Engineer: The target is an ECF-subfamily RNA polymerase sigma-24 subunit from Sphingobacteriaceae, or a domain of it: MPDLIDRLQKSDEQAFADIFQAYWKKLFAAAYRRVNDEQLAQDITQEIFMQLWDKRESLNVTTANLEFYLLRSVKNKVINHFNSSQVKQHVLQKVMYRMEEMQDEVHDPKRYRELESFVASEVDRFPQTMKAIFLMRSDQLSIRQIAQNLNLAEQTVKNNITEALNRLRSSLNKKFMDEDLAVLFVAATLLIKH

The starting design is a 79-residue minibinder: MTLDEQILELEREAAREFLRLREVQGPHLSPEAKELFRRLVRAAFRFDRVVGDPDQAEEKRRVIAELEEVLAKVRELRQ

Co-folded model of the target and the binder:
Amino acid sequence: MPDLIDRLQKSDEQAFADIFQAYWKKLFAAAYRRVNDEQLAQDITQEIFMQLWDKRESLNVTTANLEFYLLRSVKNKVINHFNSSQVKQHVLQKVMYRMEEMQDEVHDPKRYRELESFVASEVDRFPQTMKAIFLMRSDQLSIRQIAQNLNLAEQTVKNNITEALNRLRSSLNKKFMDEDLAVLFVAATLLIKH
Amino acid sequence: MTLDEQILELEREAAREFLRLREVQGPHLSPEAKELFRRLVRAAFRFDRVVGDPDQAEEKRRVIAELEEVLAKVRELRQ
């Protein structure tokens, strides 16, 4: 039986319909968990399938890897949405809200609770100064304000923020083997930067 | 053909019709077409809540009616 991707690459509309039917609910759910906006999630889902069709002849995926390709496309479009936002603090709060919502039945709620607990424990293990700097930055204090509050040079504060983010990204990727989730978390924290 | 099989076939046919609509409208579907796609997705989630449940035939028939209306309107937009 011809492979689904082979058929799709030959412009088989039935192969497209079969892929669409197999994955559209999963893609919508993944998008909705991240943006909590039904219209945006539907637009993302629509774009992914239309781009799949448009790029069908040059796709470098197999039927076995198709699900991961599509879910990565969701994460990339969500990340691009956050990167283009003009209100970075609101985007960060929205991402944090979505991380809490990842407990829903469609995703792995145990994985979300493990993520939340793991992040909290990693922050608790930061050196005391790094922990203070990270928490103040998460509360929207500027580099200068943090430096003044802690009686540190601004460069020392910057270095600690960079190291804290690197530790979190590395630990999340290592623990959960989910680079997209780690990238989304780091992207959210970087959007605090002006 | 069962109601479930009927719904699944309507979903596949709608996907093919949206593909054909995109060929006419180009990469940026009209607001009308985007709303029809949203209706399709909502109908698919209504079905998901009742798939395989023989006691939900009336809800399944309502999903069929919605999918048929979406499909007809997509075909109208293509003209």
């Amino acid at each position: 039986m011809p492979d689904l991707i082979d058929r799709l690459q030959k412009s088989d509309e039935q192969a497209f319909a079969d892929i669409f039917q197999a994955y559209w609910k999963k893609l919508f759910a993944a998008a909705y968990r991240r943006v909590n906006d039904e219209q945006l999630a539907q637009d993302i889902t629509q774009e992914i399938f239309m781009q799949l069709w448009d790029k069908r002849e040059s796709l470098n995926v197999t039927t076995a890897n198709l699900e991961f390709y599509l879910l990565r496309s969701v994460k990339n479009k969500v990340i691009n949405h956050f990167n283009s936002s003009q209100v970075k603090q609101h985007v960060l709060q929205k991402v944090m809200y979505r991380m809490e919502e990842m407990q829903d039945e469609v995703h792995d709620p145990k994985r979300y609770r493990e993520l939340e607990s793991f992040v909290a424990s990693e922050v608790d293990r930061f050196p005391q100064t790094m922990k203070a700097i990270f928490l103040m930055r998460s509360d929207q204090l500027s580099i200068r304000q943090i430096a003044q509050n802690l009686n540190l040079a601004e460069q020392t504060v910057k270095n600690n923020i960079t190291e804290a983010l690197n530790r979190l990204r590395s630990s999340l990727n290592k623990k959960f083997m989910d680079e997209d989730l780690a990238v989304l978390f780091v992207a959210a924290t970087l959007l605090i930067k002006h | 053909m069962t109601l479930d099989e009927q719904i699944l076939e309507l979903e596949r046919e709608a996907a093919r019709e949206f593909l054909r609509l995109r060929e006419v409208q180009g990469p940026h579907l009209s607001p009308e077409a985007k709303e029809l796609f949203r209706r399709l997705v909502r109908a698919a989630f209504r079905f998901d809540r009742v798939v395989g449940d023989p006691d939900q035939a009336e809800e399944k028939r309502r999903v069929i009616a919605e999918l048929e209306e979406v499909l007809a309107k997509v075909r109208e937009l293509r003209q």

What does the site look like?

Analyst: It is almost entirely helical. The target offers a hydrophobic patch of Phe16, Phe20, Trp24, Met50 and Trp53, along with several glutamines and the acidic Glu13, Asp43 and Asp54. The binder lays helices 1 and 2 across it. Every structure and outcome here reflects a computed view of the interface, and none is a laboratory measurement.

Engineer: Take each trial against the best design so far, the incumbent. Does the replacement L19Y improve binding over the start?

Analyst: No, predicted binding declines sharply. The binder's Leu19, on helix 1, rests against target Glu13, Phe16 and Trp53. With tyrosine there, the binder cannot be placed reliably, so it is only an inference that the ring is too bulky.

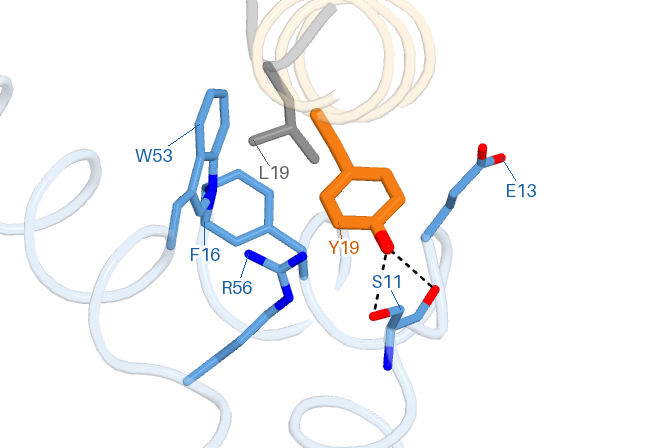
L19Y, with the old side chain in gray, the new in orange, and target residues including Glu13, Phe16 and Trp53 in blue. Only one of the repeated predictions is pictured each time, with dashes for its possible hydrogen bonds; only those that persist from model to model count as bonds in the text.

Engineer: Would you expect E11M to bind less well than the incumbent?

Analyst: Yes, weaker binding is expected. Glu11, on binder helix 1, hydrogen-bonds to target Gln21. Methionine is a poor partner for an amide, which may be the cost, though the variant has no dependable pose to confirm it.

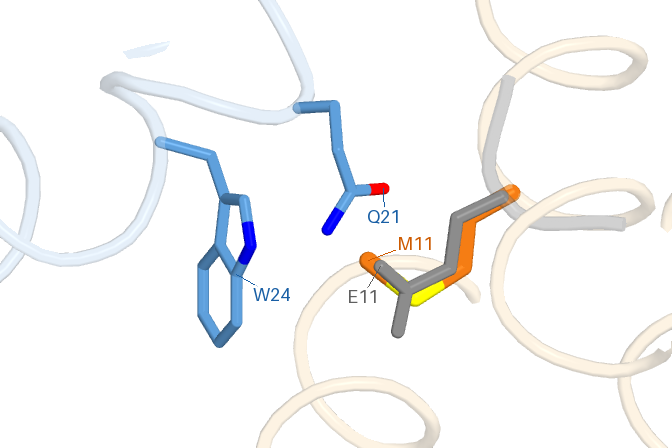
E11M beside target Gln21 and Trp24.

Engineer: Will the target be bound less tightly after F45G?

Analyst: No, more tightly in the prediction, and F45G is carried forward. Phe45 on binder helix 2 lies against target Phe28, whereas glycine only grazes target Trp24. Losing a contact does not explain the gain; perhaps the large ring hinders the seating of the helix.

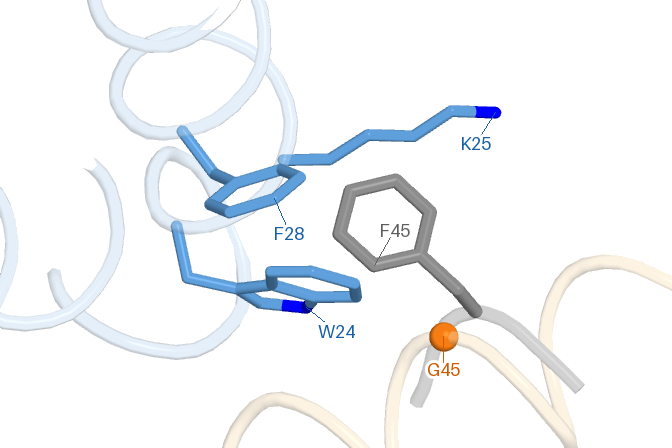
F45G with target Trp24, Lys25 and Phe28.

Engineer: Rank L19V against that new incumbent. Which binds more strongly?

Analyst: The variant is predicted to be stronger, so L19V is kept too. Valine retains leucine's contacts with target Glu13, Phe16 and Trp53. In addition, binder Glu23 now hydrogen-bonds to target Trp53, and binder Leu29 meets target Met50. A smaller side chain may let the surfaces settle closer, which also fits the tyrosine result.

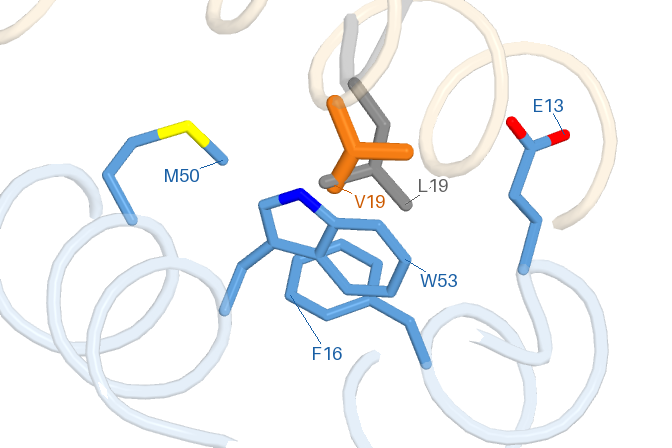
L19V among target Glu13, Phe16, Met50 and Trp53.

Engineer: I'm deciding whether to order R20L. Does it bind better or worse?

Analyst: Much worse, as modelled. Arg20 on binder helix 1 forms a salt bridge with target Glu13. Leucine still touches that glutamate but cannot pair with its charge, and a new contact between binder Lys34 and target Gln46 apparently fails to compensate.

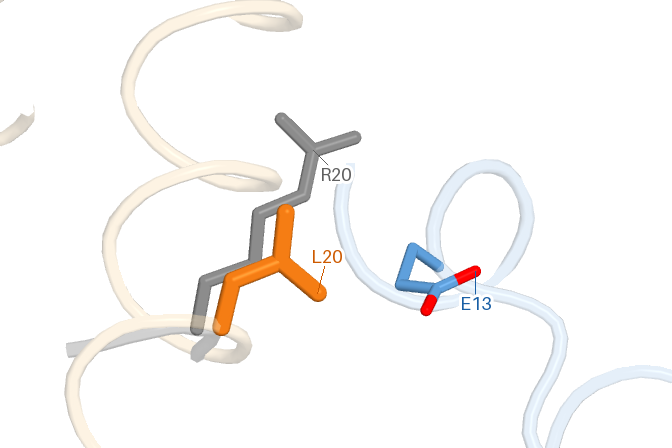
R20L next to target Glu13.

Engineer: Does L40F improve on the incumbent?

Analyst: No, computed binding declines. Both side chains reach from binder helix 2 to target Phe20, but with phenylalanine, binder Leu8 loses its packing against target Gln21, and binder Val41 against target Gln42. The larger ring may nudge both helices out of place.

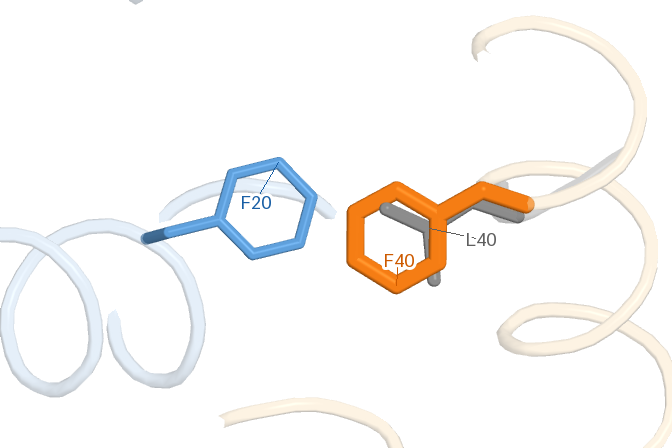
L40F against target Phe20.

Engineer: Would you anticipate weaker binding from R22D?

Analyst: Yes, far weaker binding is predicted. Arg22 on binder helix 1 leans on target Met50 and pairs with target Asp54. Aspartate keeps the methionine contact but brings two negative charges together, probably turning attraction into repulsion.

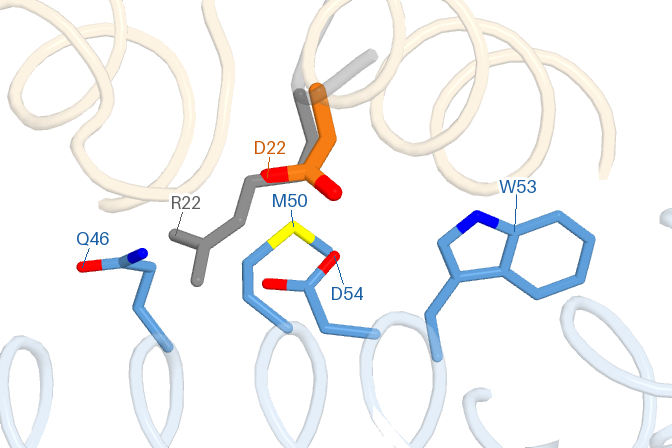
R22D with target Gln46, Met50, Trp53 and Asp54.

Engineer: Is the target held less tightly after R38Y?

Analyst: Yes, much less tightly in the model. Arg38 on binder helix 2 runs along target Gln39 and Gln42 and makes a salt bridge with target Asp43. Tyrosine retains only the Gln42 contact, suggesting that arginine's reach and charge matter here.

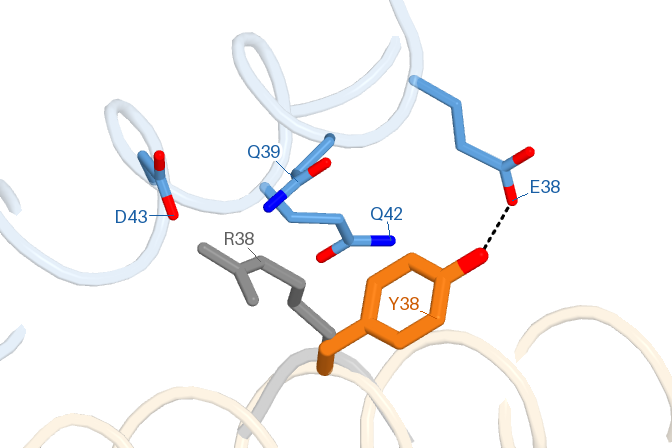
R38Y near target Glu38, Gln39, Gln42 and Asp43.

Engineer: Which ranks as the stronger binder, R20A or the incumbent?

Analyst: The incumbent, by a wide predicted margin. Alanine hardly reaches target Glu13, and the salt bridge is gone, although binder Lys34 again picks up target Gln46. Since leucine and alanine both fare badly despite their different sizes, the missing charge is the likely cause.

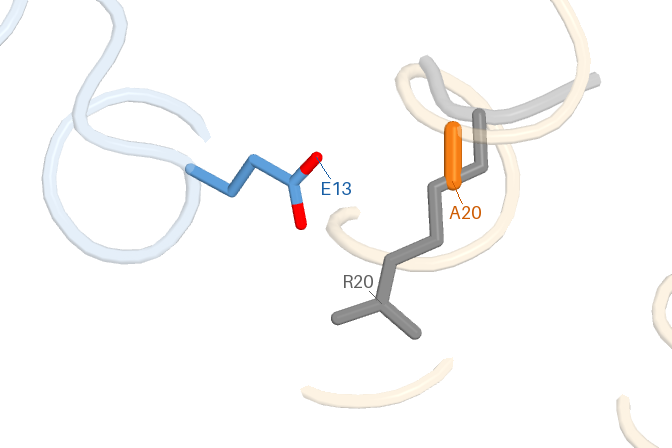
R20A next to target Glu13.

Engineer: Suppose I order R42E. Is binding better or worse?

Analyst: Worse; predicted binding drops. Arg42 on binder helix 2 only brushes target Glu38 and Gln42, and glutamate makes no lasting contact. Binder Val41 trades target Gln42 for Phe20, while binder Lys34 gains target Gln46. An added acid near target Glu38 may be unfavorable, but such faint contacts leave the cause uncertain.

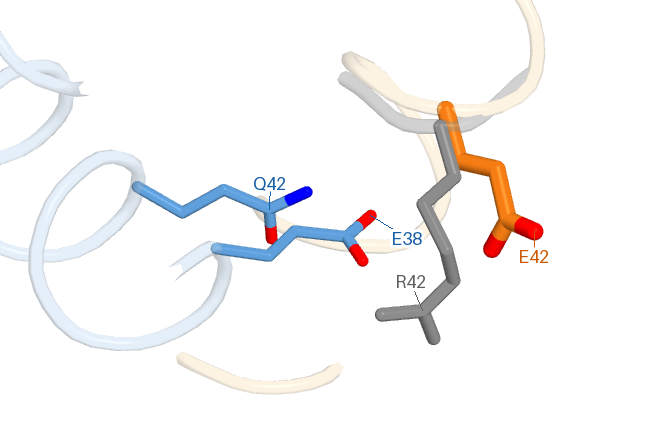
R42E with target Glu38 and Gln42.

Engineer: Does binding improve with A15K?

Analyst: No, it is predicted to fall steeply. Ala15 on binder helix 1 nestles against target Phe16, Ala17 and Phe20. The lysine variant yields no trustworthy pose, plausibly because a long, charged side chain cannot fit that tight, nonpolar spot.

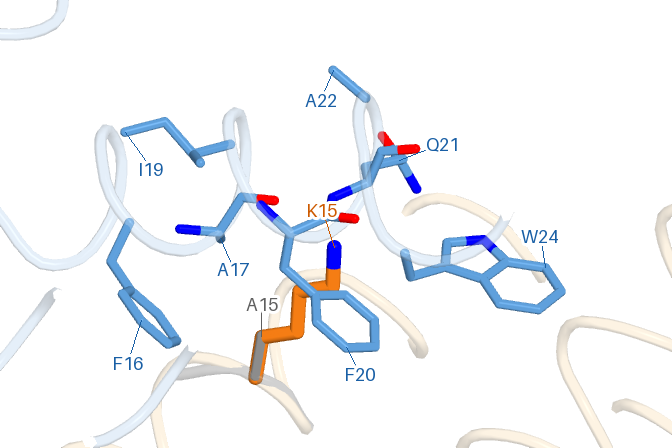
A15K laid onto the earlier design's pose, with target residues including Phe16, Ala17 and Phe20.

Engineer: Should I expect V41L to bind less well?

Analyst: No, much better binding is expected, and V41L joins F45G+L19V in the incumbent. Val41 on binder helix 2 touches target Trp24 and Gln42. Leucine keeps both and adds target Phe20 and Thr45, so its extra length seems to fill space that valine leaves empty.

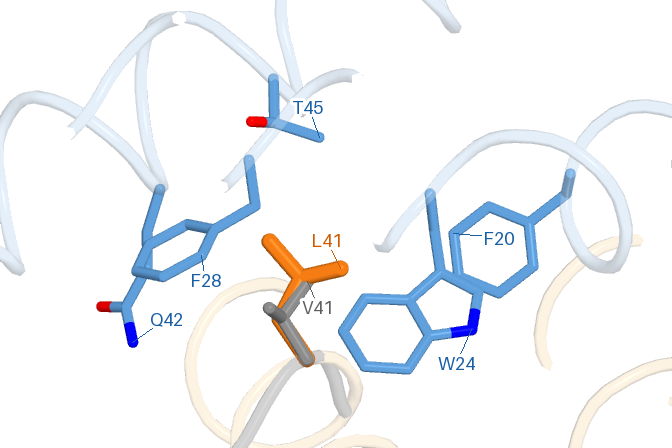
V41L among target Phe20, Trp24, Phe28, Gln42 and Thr45.

Engineer: Will L8K loosen the hold on the target?

Analyst: No, the modelled hold is about equally tight, and the incumbent stays. On binder helix 1, either residue sits against target Gln21 and hydrogen-bonds to it through the backbone. That bond needs no particular side chain, and lysine's carbon stem can presumably stand in for leucine.

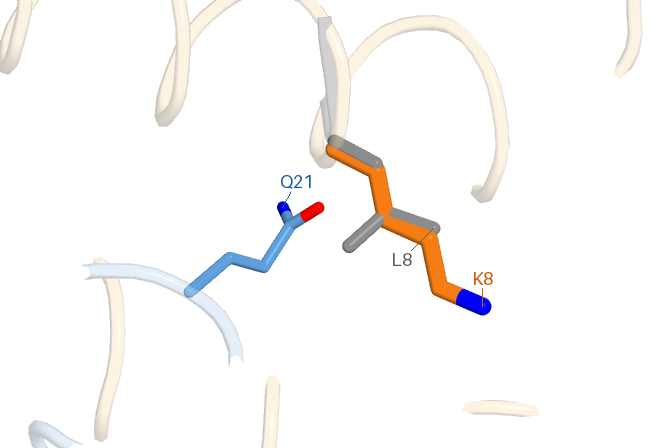
L8K beside target Gln21.

Engineer: Rank A44I against the incumbent. Which is stronger?

Analyst: Neither; they are predicted to be about equivalent, so alanine stays. Ala44 on binder helix 2 contacts target Trp24, and isoleucine adds target Phe20. Binder Glu11 gains packing with target Phe20 and Gln21 and a hydrogen bond to target Trp24, while binder Leu8 loses its packing with target Gln21. These shifts may offset each other.

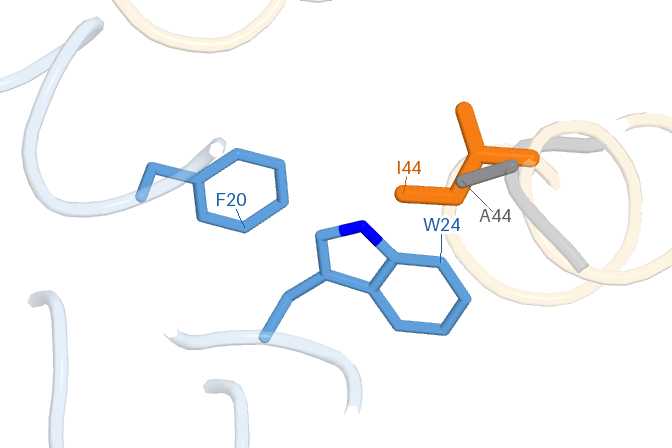
A44I with target Phe20 and Trp24.

Engineer: If I order R16K, do I get better or worse binding?

Analyst: Neither; computed binding is about the same, and arginine is retained. From binder helix 1, both residues touch target Glu13 and hydrogen-bond to target Gln14, so either long, basic side chain appears to serve.

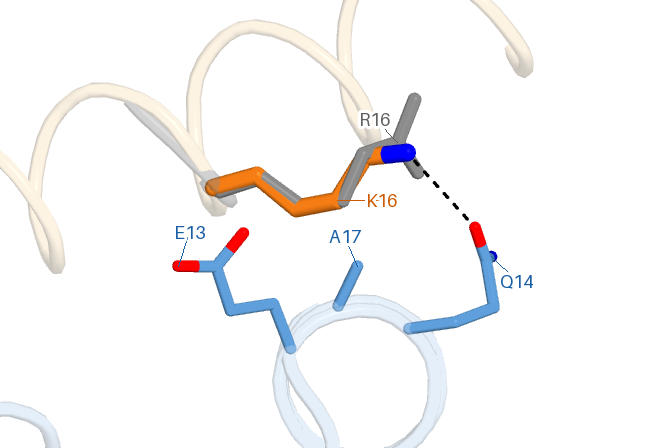
R16K near target Glu13, Gln14 and Ala17.

Engineer: Does the D48R version improve binding?

Analyst: No, predicted binding is on a par, and the incumbent stands. Asp48 on binder helix 2 contacts target Trp24 and forms a salt bridge with target Lys25. Arginine keeps only the tryptophan contact. This bridge may contribute little, or arginine's fit against the ring may make up for it.

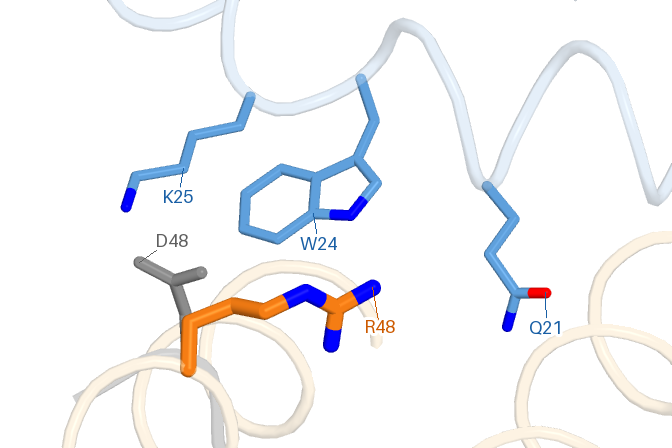
D48R with target Gln21, Trp24 and Lys25.

Engineer: Which design is best overall?

Analyst: The one carrying F45G+L19V+V41L. It is predicted to bind far better than the start, and its interface is modelled with confidence. Its sequence is: MTLDEQILELEREAAREFVRLREVQGPHLSPEAKELFRRLLRAAGRFDRVVGDPDQAEEKRRVIAELEEVLAKVRELRQ

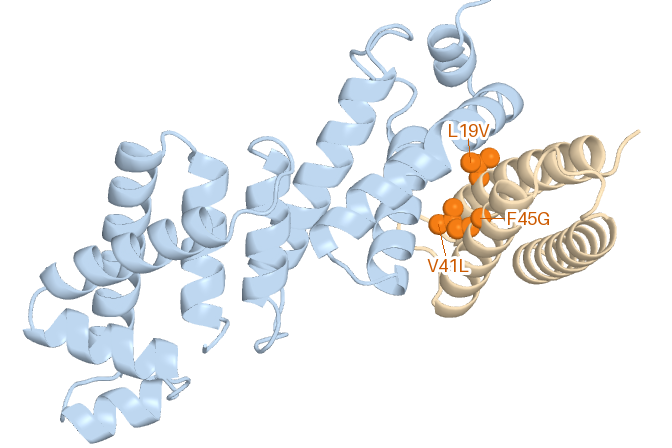
The final complex, with the target in pale blue, the binder in pale orange, and the side chains that differ from the start as orange spheres.

Engineer: So what does this target want from a binder?

Analyst: The predictions favor a hydrophobic core sized closely to the target's Phe16, Phe20, Trp24 and Trp53. On the binder, that means a small alanine at 15, a compact valine at 19, and leucines at 40 and 41, with glycine preferred to phenylalanine at 45. Around that core, they favor binder Arg20, Arg22 and Arg38 paired with target Glu13, Asp54 and Asp43 respectively, and binder Glu11 as a hydrogen-bond partner for target Gln21.

Binder positions 8, 16, 44 and 48 each tolerate the one replacement tried, so an added contact need not help, and a lost salt bridge need not hurt. The predictions argue against aromatic bulk at binder positions 19, 40 and 45, a long charged residue at 15, an acid at 22 or 42, and giving up any of the three paired arginines.